# Nanobody variants against bacterial ribonuclease P protein

The target is the protein component of bacterial ribonuclease P, the enzyme that trims the 5′ leader from precursor tRNA.

Target sequence: MALKLFTIKKRSTFVMVRKLGSYIKGKNINVQILHNQNLEKSIGVGYTASKKIGNAVKRNKAKRIMRELARKIIINGKINSYYVLIAKSSLLDEKFSNLLIELKEKIND

Starting nanobody sequence: EVQVVESGGGLVQPGGSLRLSCAASGFGFDFSGTVVAWYRQAPGNQHERVAIIGPGGGTGYRDSVKGRFTISRDNAKNTGYLQMNSLKSEDTAVYYCATLNLGGGDDDDGKIYWGQGTQVTVSS

Predicted starting complex, target first:
């Protein structure tokens, strides 16, 4: 279990995860994962939203939903890892319970 | 153009050691600002990352090599290293160095430069 979750803030970290990490496509959420980082038993989580979702209000809502998903699912992920959650346009139309199942399946692979 | 060249591979017995080098060169290439990663690929398998070192020197290792492999960098020589100790047959693979530019201009931002690979064979 992770010591804590922290939010990825630096653009350079997002670039590193995108280019060197694994990429898992999903119905509502895509995930980029980069393991084996020295994060003091913590997990870093980044949140992005496709511009296809809509305006800033919709994108911020998608990110808020993804933060709640991370609190429930990514906290049990592999420590010393970065996870970047990418909301697809369909995320806002999906039940939260289904999003939980989807994300859990992606991080267990 | 930026070039990345691995060296130091070879044939060793189980328990042996090898040191891989990853030399980078090129006009305008800022090696000190890169992430250096070592990947390996055995026949029939996908690439897997075994070690990573950031521009500030922070390191990460795949669990199966932790304690046996050490990644380092010498920015003055534009070179990354992978010291591999206590080698096992499972470590047999082609090892690839990747350098990732994190903070360049548009064309360099996020660009990965790969070497050609160096064979490591651990066999009795």
């Amino acid at each position: 279990m992770a010591l804590k979750l922290f939010t990825i803030k630096k653009r350079s970290t997002f670039v590193m995860v995108r280019k060197l990490g694994s990429y898992i496509k999903g119905k509502n959420i895509n995930v980029q994962i980069l393991h084996n980082q020295n994060l003091e038993k913590s997990i870093g989580v980044g949140y992005t939203a496709s511009k296809k979702i809509g305006n800033a209000v919709k994108r911020n809502k998608a990110k808020r939903i993804m933060r709640e998903l991370a609190r429930k699912i990514i906290i049990n992920g592999k420590i010393n890892s970065y996870y970047v959650l990418i909301a697809k346009s369909s995320l806002l139309d999906e039940k939260f319970s289904n999003l939980l199942i989807e994300l859990k399946e992606k991080i267990n692979d | 153009e930026v070039q990345v060249v691995e060296s130091g591979g070879g044939l060793v017995q189980p328990g042996g050691s090898l040191r891989l080098s990853c030399a980078a060169s090129g006009f305008g290439f800022d090696f000190s600002g890169t992430v250096v990663a070592w990947y390996r690929q055995a026949p029939g398998n996908q690439h897997e990352r075994v070690a990573i070192i950031g521009p500030g020197g922070g390191t990460g290792y795949r669990d199966s090599v932790k304690g046996r492999f050490t990644i380092s960098r010498d920015n003055a020589k534009n070179t990354g290293y992978l010291q591999m100790n206590s080698l096992k047959s499972e470590d047999t693979a082609v090892y690839y160095c990747a350098t990732l530019n994190l903070g360049g201009g548009d064309d360099d931002d996020g660009k990965i430069y790969w070497g050609q690979g160096t064979q490591v064979t651990v066999s009795s």

The target site combines a helical face (R11, S12, V15, M16, R18, K19, L20) with a strand (L34, H35) and the following loop (N36, Q37, N38). Numbering runs sequentially along each chain and follows no antibody scheme. All structures and binding effects here are computed, not measured in a laboratory.

In the starting binder, L100, L102 and I112 of CDR3 and V35 of CDR1 rest against the helical face, and D109 forms a salt bridge with target R11. Binder Y39, R49 and Y61 hydrogen-bond to the target backbone at L20, H35 and N36 respectively, while binder D63 pairs with target K78.

## Trial 1: G60S

The binder bearing G60S in CDR2 is predicted to engage the target less tightly than the starting design does. G60 only grazes target N36 and Q37, and the serine variant cannot be placed reliably. There may be little room for a side chain beside this loop, so glycine stays.

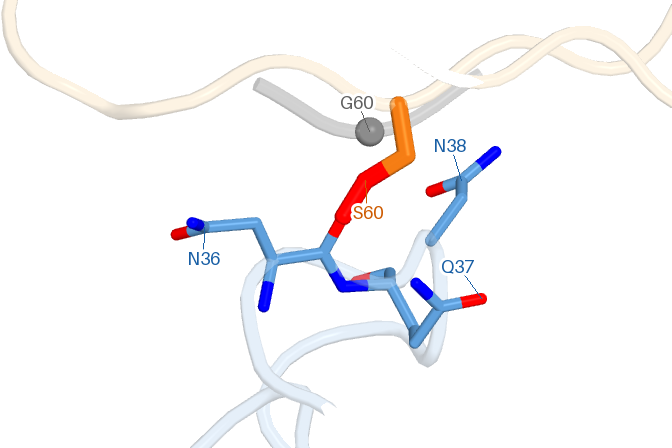
G60S near target N36, Q37 and N38, with the old side chain in gray, the new one in orange and target residues in blue. Each close-up shows one of several predicted models, with close polar atoms joined by dashes; only those that persist from model to model count as bonds in the text.

## Trial 2: L100M

L100M, placed in CDR3 of the starting design, seems unfavorable to predicted binding. Leucine nestles against target M16, K19 and L20, whereas the methionine variant has no dependable pose. Both residues are hydrophobic, which suggests that leucine's branched shape matters too.

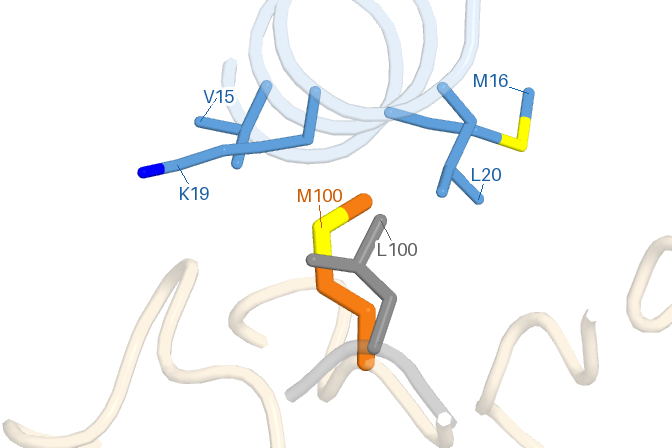
L100M beside target V15, M16, K19 and L20.

## Trial 3: L100Y

With L100Y present, the binder's hold on the target is expected to loosen. It is unclear what replaces leucine's packing on target M16, K19 and L20, since the modelled complex is uncertain. A broad ring with a polar tip may fit this patch poorly.

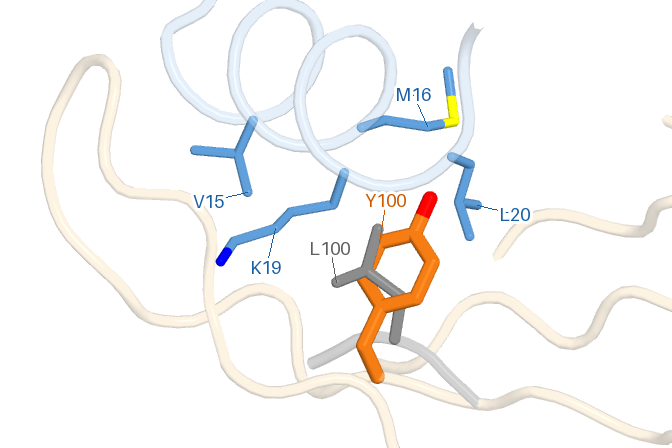
L100Y laid onto the earlier design's pose, with target V15, M16, K19 and L20.

## Trial 4: L100R

The L100R binder is predicted to grip the target less tightly than the starting design does, and no trustworthy arrangement emerges for it. Arginine would bring positive charge to a hydrophobic contact next to target K19, a plausible penalty. L100 is retained.

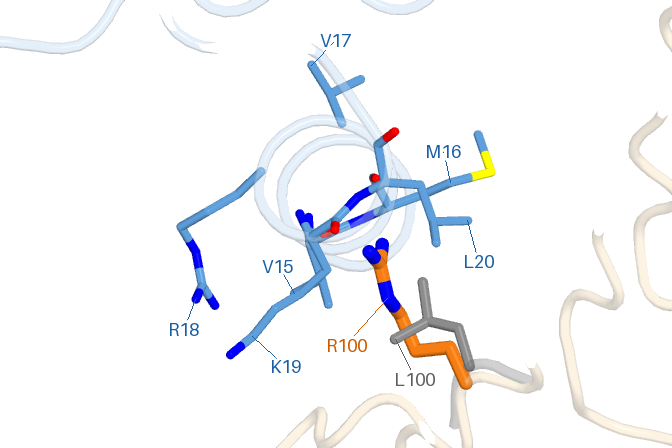
L100R laid onto the earlier design's pose, with target residues V15 through L20.

## Trial 5: G110Y

In the model, G110Y in CDR3 appears to work against binding. Glycine lightly brushes target V15 and K19, while the position of the tyrosine is unresolved. The ring might crowd the helix or restrict a bend in the binder's loop.

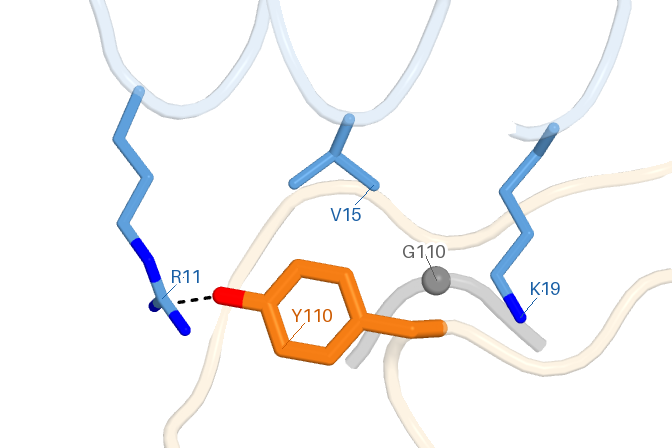
G110Y with target R11, V15 and K19.

## Trial 6: I52V

Given I52V in CDR2, the binder's predicted hold weakens. Isoleucine lies just within reach of target M16, L20, N36 and Q37, and the valine variant yields no reliable contacts to compare. Shortening the side chain may leave a gap, and the starting design remains the best design so far.

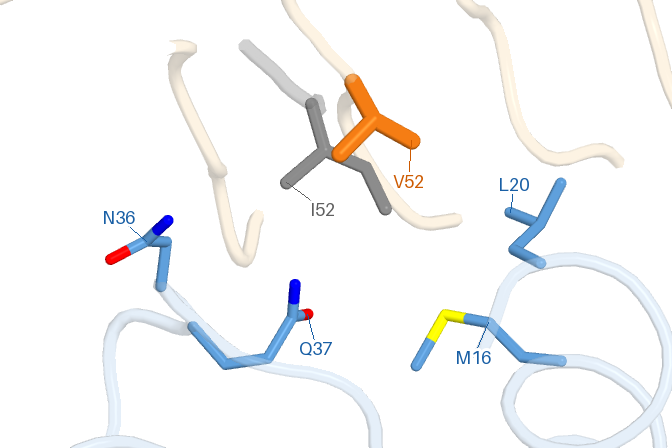
I52V among target M16, L20, N36 and Q37.

## Trial 7: L102Y

The binder carrying L102Y in CDR3 is computed to engage less tightly than the best design so far. Leucine lies along target S12, V15 and M16, but how the tyrosine variant docks is uncertain. Its hydroxyl could be hard to accommodate on this mostly nonpolar surface.

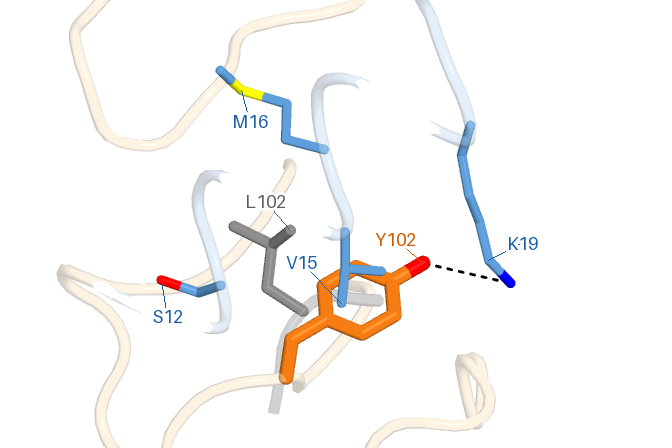
L102Y beside target S12, V15, M16 and K19.

## Trial 8: I112L

I112L, placed in CDR3 of the best design so far, seems strongly favorable to predicted binding. Isoleucine touches target K19 and L20, while leucine packs against L20 alone. Binder Y61 also loses its backbone hydrogen bond with target N36, and binder L102 its contact with target S12.

These losses do not explain so large a gain. Moving the side chain's branch point away from the backbone may give a more comfortable fit against target L20. I112L is carried forward.

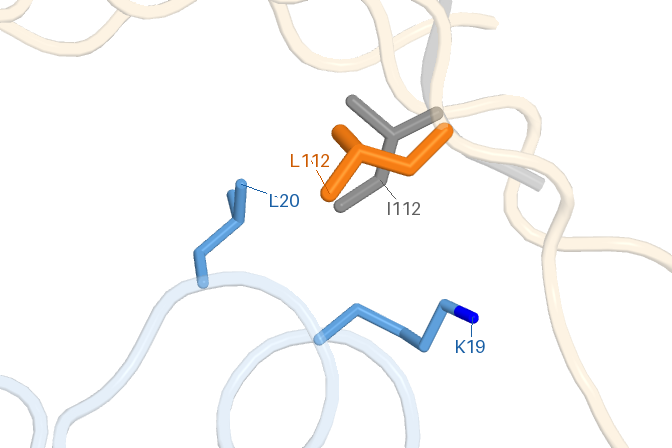
I112L with target K19 and L20.

## Trial 9: L112E

Once L112E is present, the binder's hold is expected to loosen sharply. Leucine rests on target L20, and the glutamate variant finds no convincing placement. A carboxylate is costly to strip of water against a hydrocarbon side chain, which probably contributes to the loss. L112 stays.

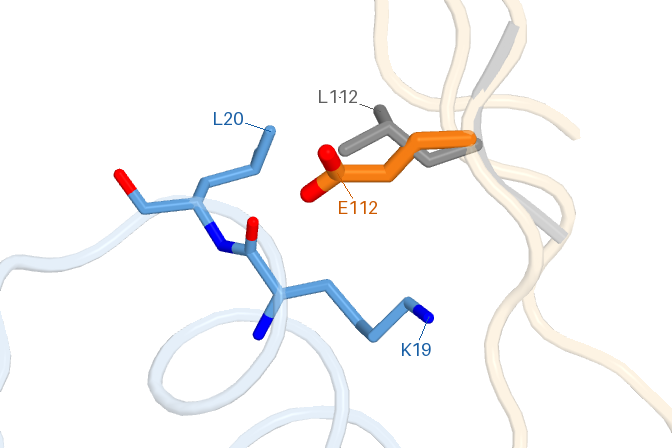
L112E laid onto the earlier design's pose, with target K19 and L20.

## Trial 10: G58N

The binder bearing G58N in CDR2 is predicted to engage more tightly than the best design so far. Glycine has no steady target contact, whereas asparagine just reaches target N38. Elsewhere, binder Y61 regains its backbone hydrogen bond with target N36, and the backbone of binder G105 bonds to target R11.

An amide suits the target's polar loop, although the benefit may be partly indirect. The best design so far becomes G58N+I112L.

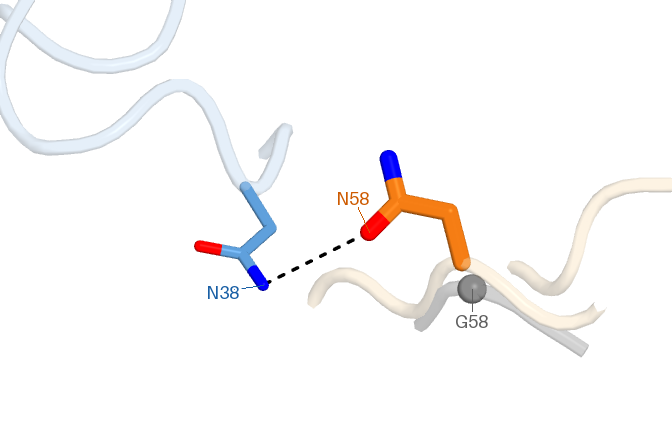
G58N beside target N38.

## Trial 11: D109Y

D109Y in CDR3 seems to matter little for predicted binding. In the best design so far, aspartate forms salt bridges with target R18 and K19; tyrosine instead leans on target R11. Binder D63 gains a salt bridge with target K78, but binder V35 leaves target M16, and the hydrogen bonds from binder Y61 and G105 disappear. The gains and losses may offset each other, and D109 is kept.

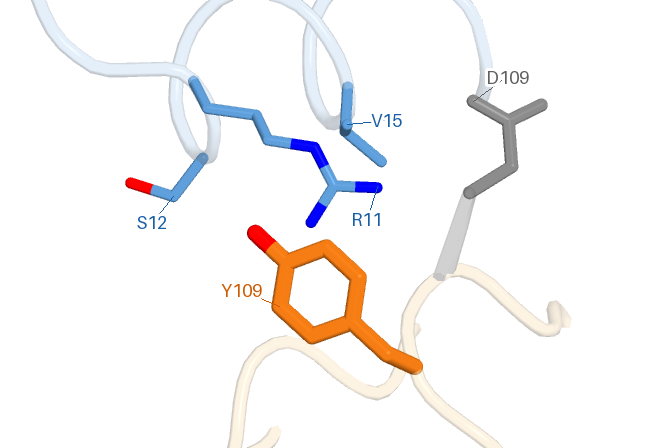
D109Y with target R11, S12 and V15, the old binder laid onto the new pose.

## Trial 12: G60D

With G60D in CDR2, the modelled hold becomes much looser. Glycine sits at the edge of target N36 and Q37, and the aspartate variant cannot be positioned with confidence. Together with the serine result, this suggests a need for glycine's small size or backbone freedom, with charge perhaps adding to the cost.

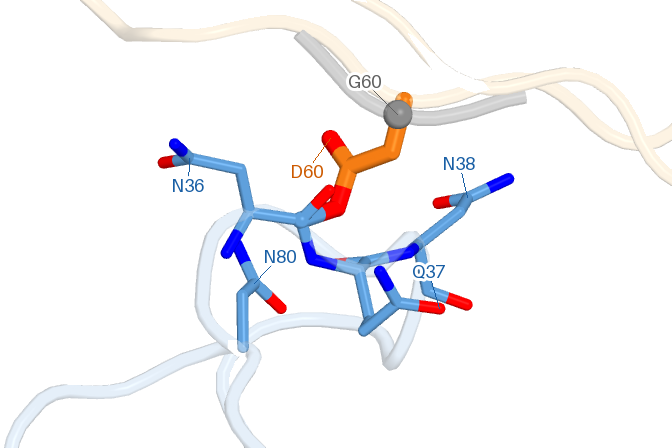
G60D near target N36, Q37, N38 and N80.

## Trial 13: I52L

The I52L binder is predicted to engage about as tightly as the best design so far. Leucine keeps faint contact with target L20 and Q37 but loses isoleucine's light touch on target M16 and N36. Since valine fares worse here, bulk may count for more than branching. I52 stays.

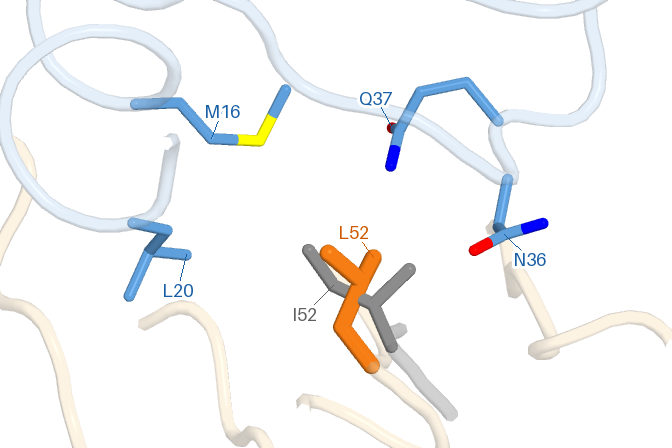
I52L among target M16, L20, N36 and Q37.

## Trial 14: G104A

G104A in CDR3 appears inconsequential for computed binding. Glycine and alanine both merely skim target R11, so the added methyl group apparently meets neither an obstacle nor a useful surface. The edit is not carried forward.

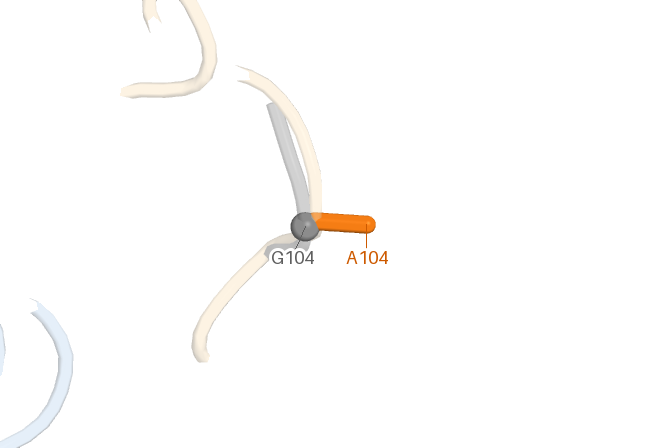
G104A, with no target residue close enough to be drawn.

## Trial 15: D108E

With D108E in CDR3, the binder's grip is expected to hold about steady. The backbone at this position hydrogen-bonds to target R11 before the edit, and to both R11 and R18 after it, while binder G105 loses its bond to target R11. With the charge unchanged, this looks like an even exchange, and D108 remains.

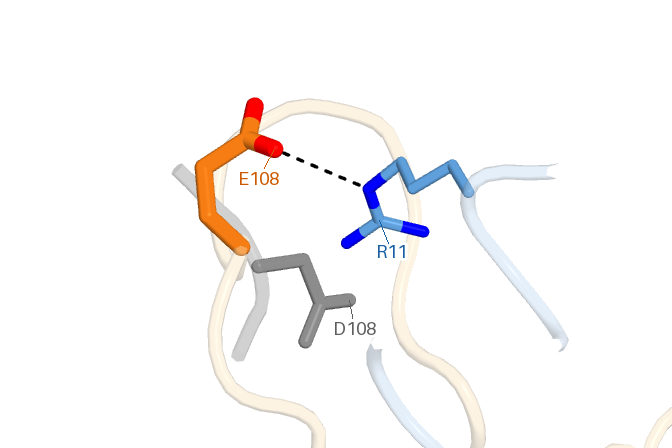
D108E beside target R11.

## Trial 16: G54L

The binder bearing G54L in CDR2 is predicted to engage more tightly than the best design so far. Glycine makes no lasting contact, but leucine packs against target M16. Covering more of that hydrophobic side chain plausibly outweighs the loss of the hydrogen bond between binder G105 and target R11. G54L joins G58N+I112L.

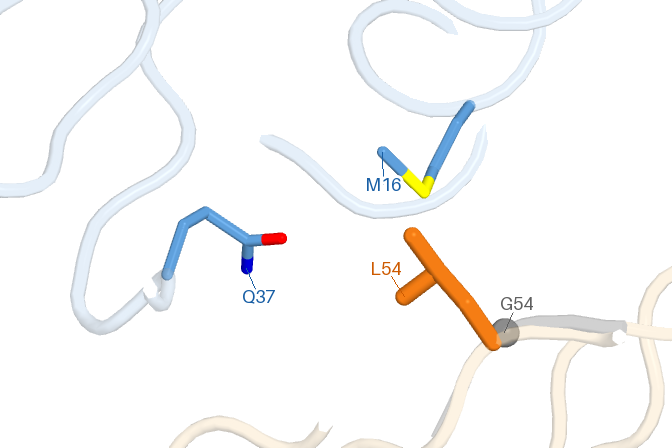
G54L with target M16 and Q37.

## Trial 17: L102F

L102F, placed in the best design so far, seems roughly neutral for predicted binding. Phenylalanine keeps leucine's contacts with target S12 and V15 but gives up target M16. A ring is thus tolerated, hinting that tyrosine's drawback is its hydroxyl, though the two edits are made in different backgrounds. L102 is kept.

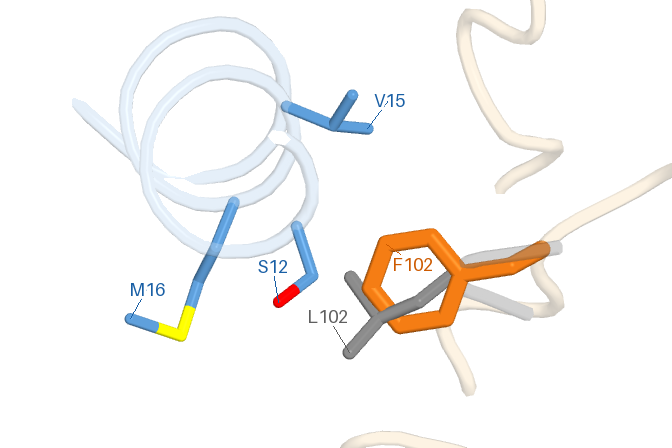
L102F beside target S12, V15 and M16.

## The resulting design: G54L+G58N+I112L

The best design overall is G54L+G58N+I112L. It is predicted to bind far better than the starting design, and its interface is modelled with moderate confidence.

Final sequence: EVQVVESGGGLVQPGGSLRLSCAASGFGFDFSGTVVAWYRQAPGNQHERVAIILPGGNTGYRDSVKGRFTISRDNAKNTGYLQMNSLKSEDTAVYYCATLNLGGGDDDDGKLYWGQGTQVTVSS

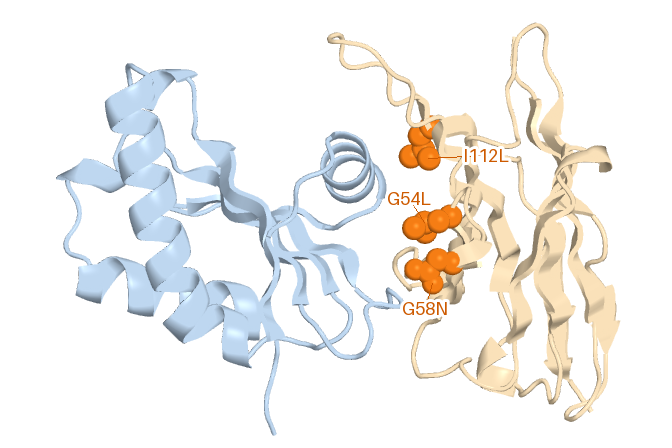
The whole final complex, with the target in pale blue, the binder in pale orange and the side chains of G54L+G58N+I112L as orange spheres.

## What this target wants from a binder

The predictions favor hydrophobic side chains, especially leucine, across the helical face. Binder L54 covers target M16, binder L100 spans target M16, K19 and L20, and binder L102 lies on target S12, V15 and M16. Leucine at binder position 112, against target L20, gives the largest predicted gain.

Polar contacts surround this core. In the final model, binder N58 hydrogen-bonds to the side chain and backbone of target N38, and framework R49 rests on target L34 while bonding to the backbone of target H35. Binder D109 pairs with target R11, although tyrosine serves about as well there, and the backbone of binder G110 bonds to target K19.

On the binder, the predictions favor keeping glycine at 60 and 110 and isoleucine or leucine at 52, and they tolerate G104A, D108E and L102F. They disfavor methionine, tyrosine or arginine at 100, tyrosine at 102, valine at 52 and, most strongly, an acidic side chain at 60 or 112.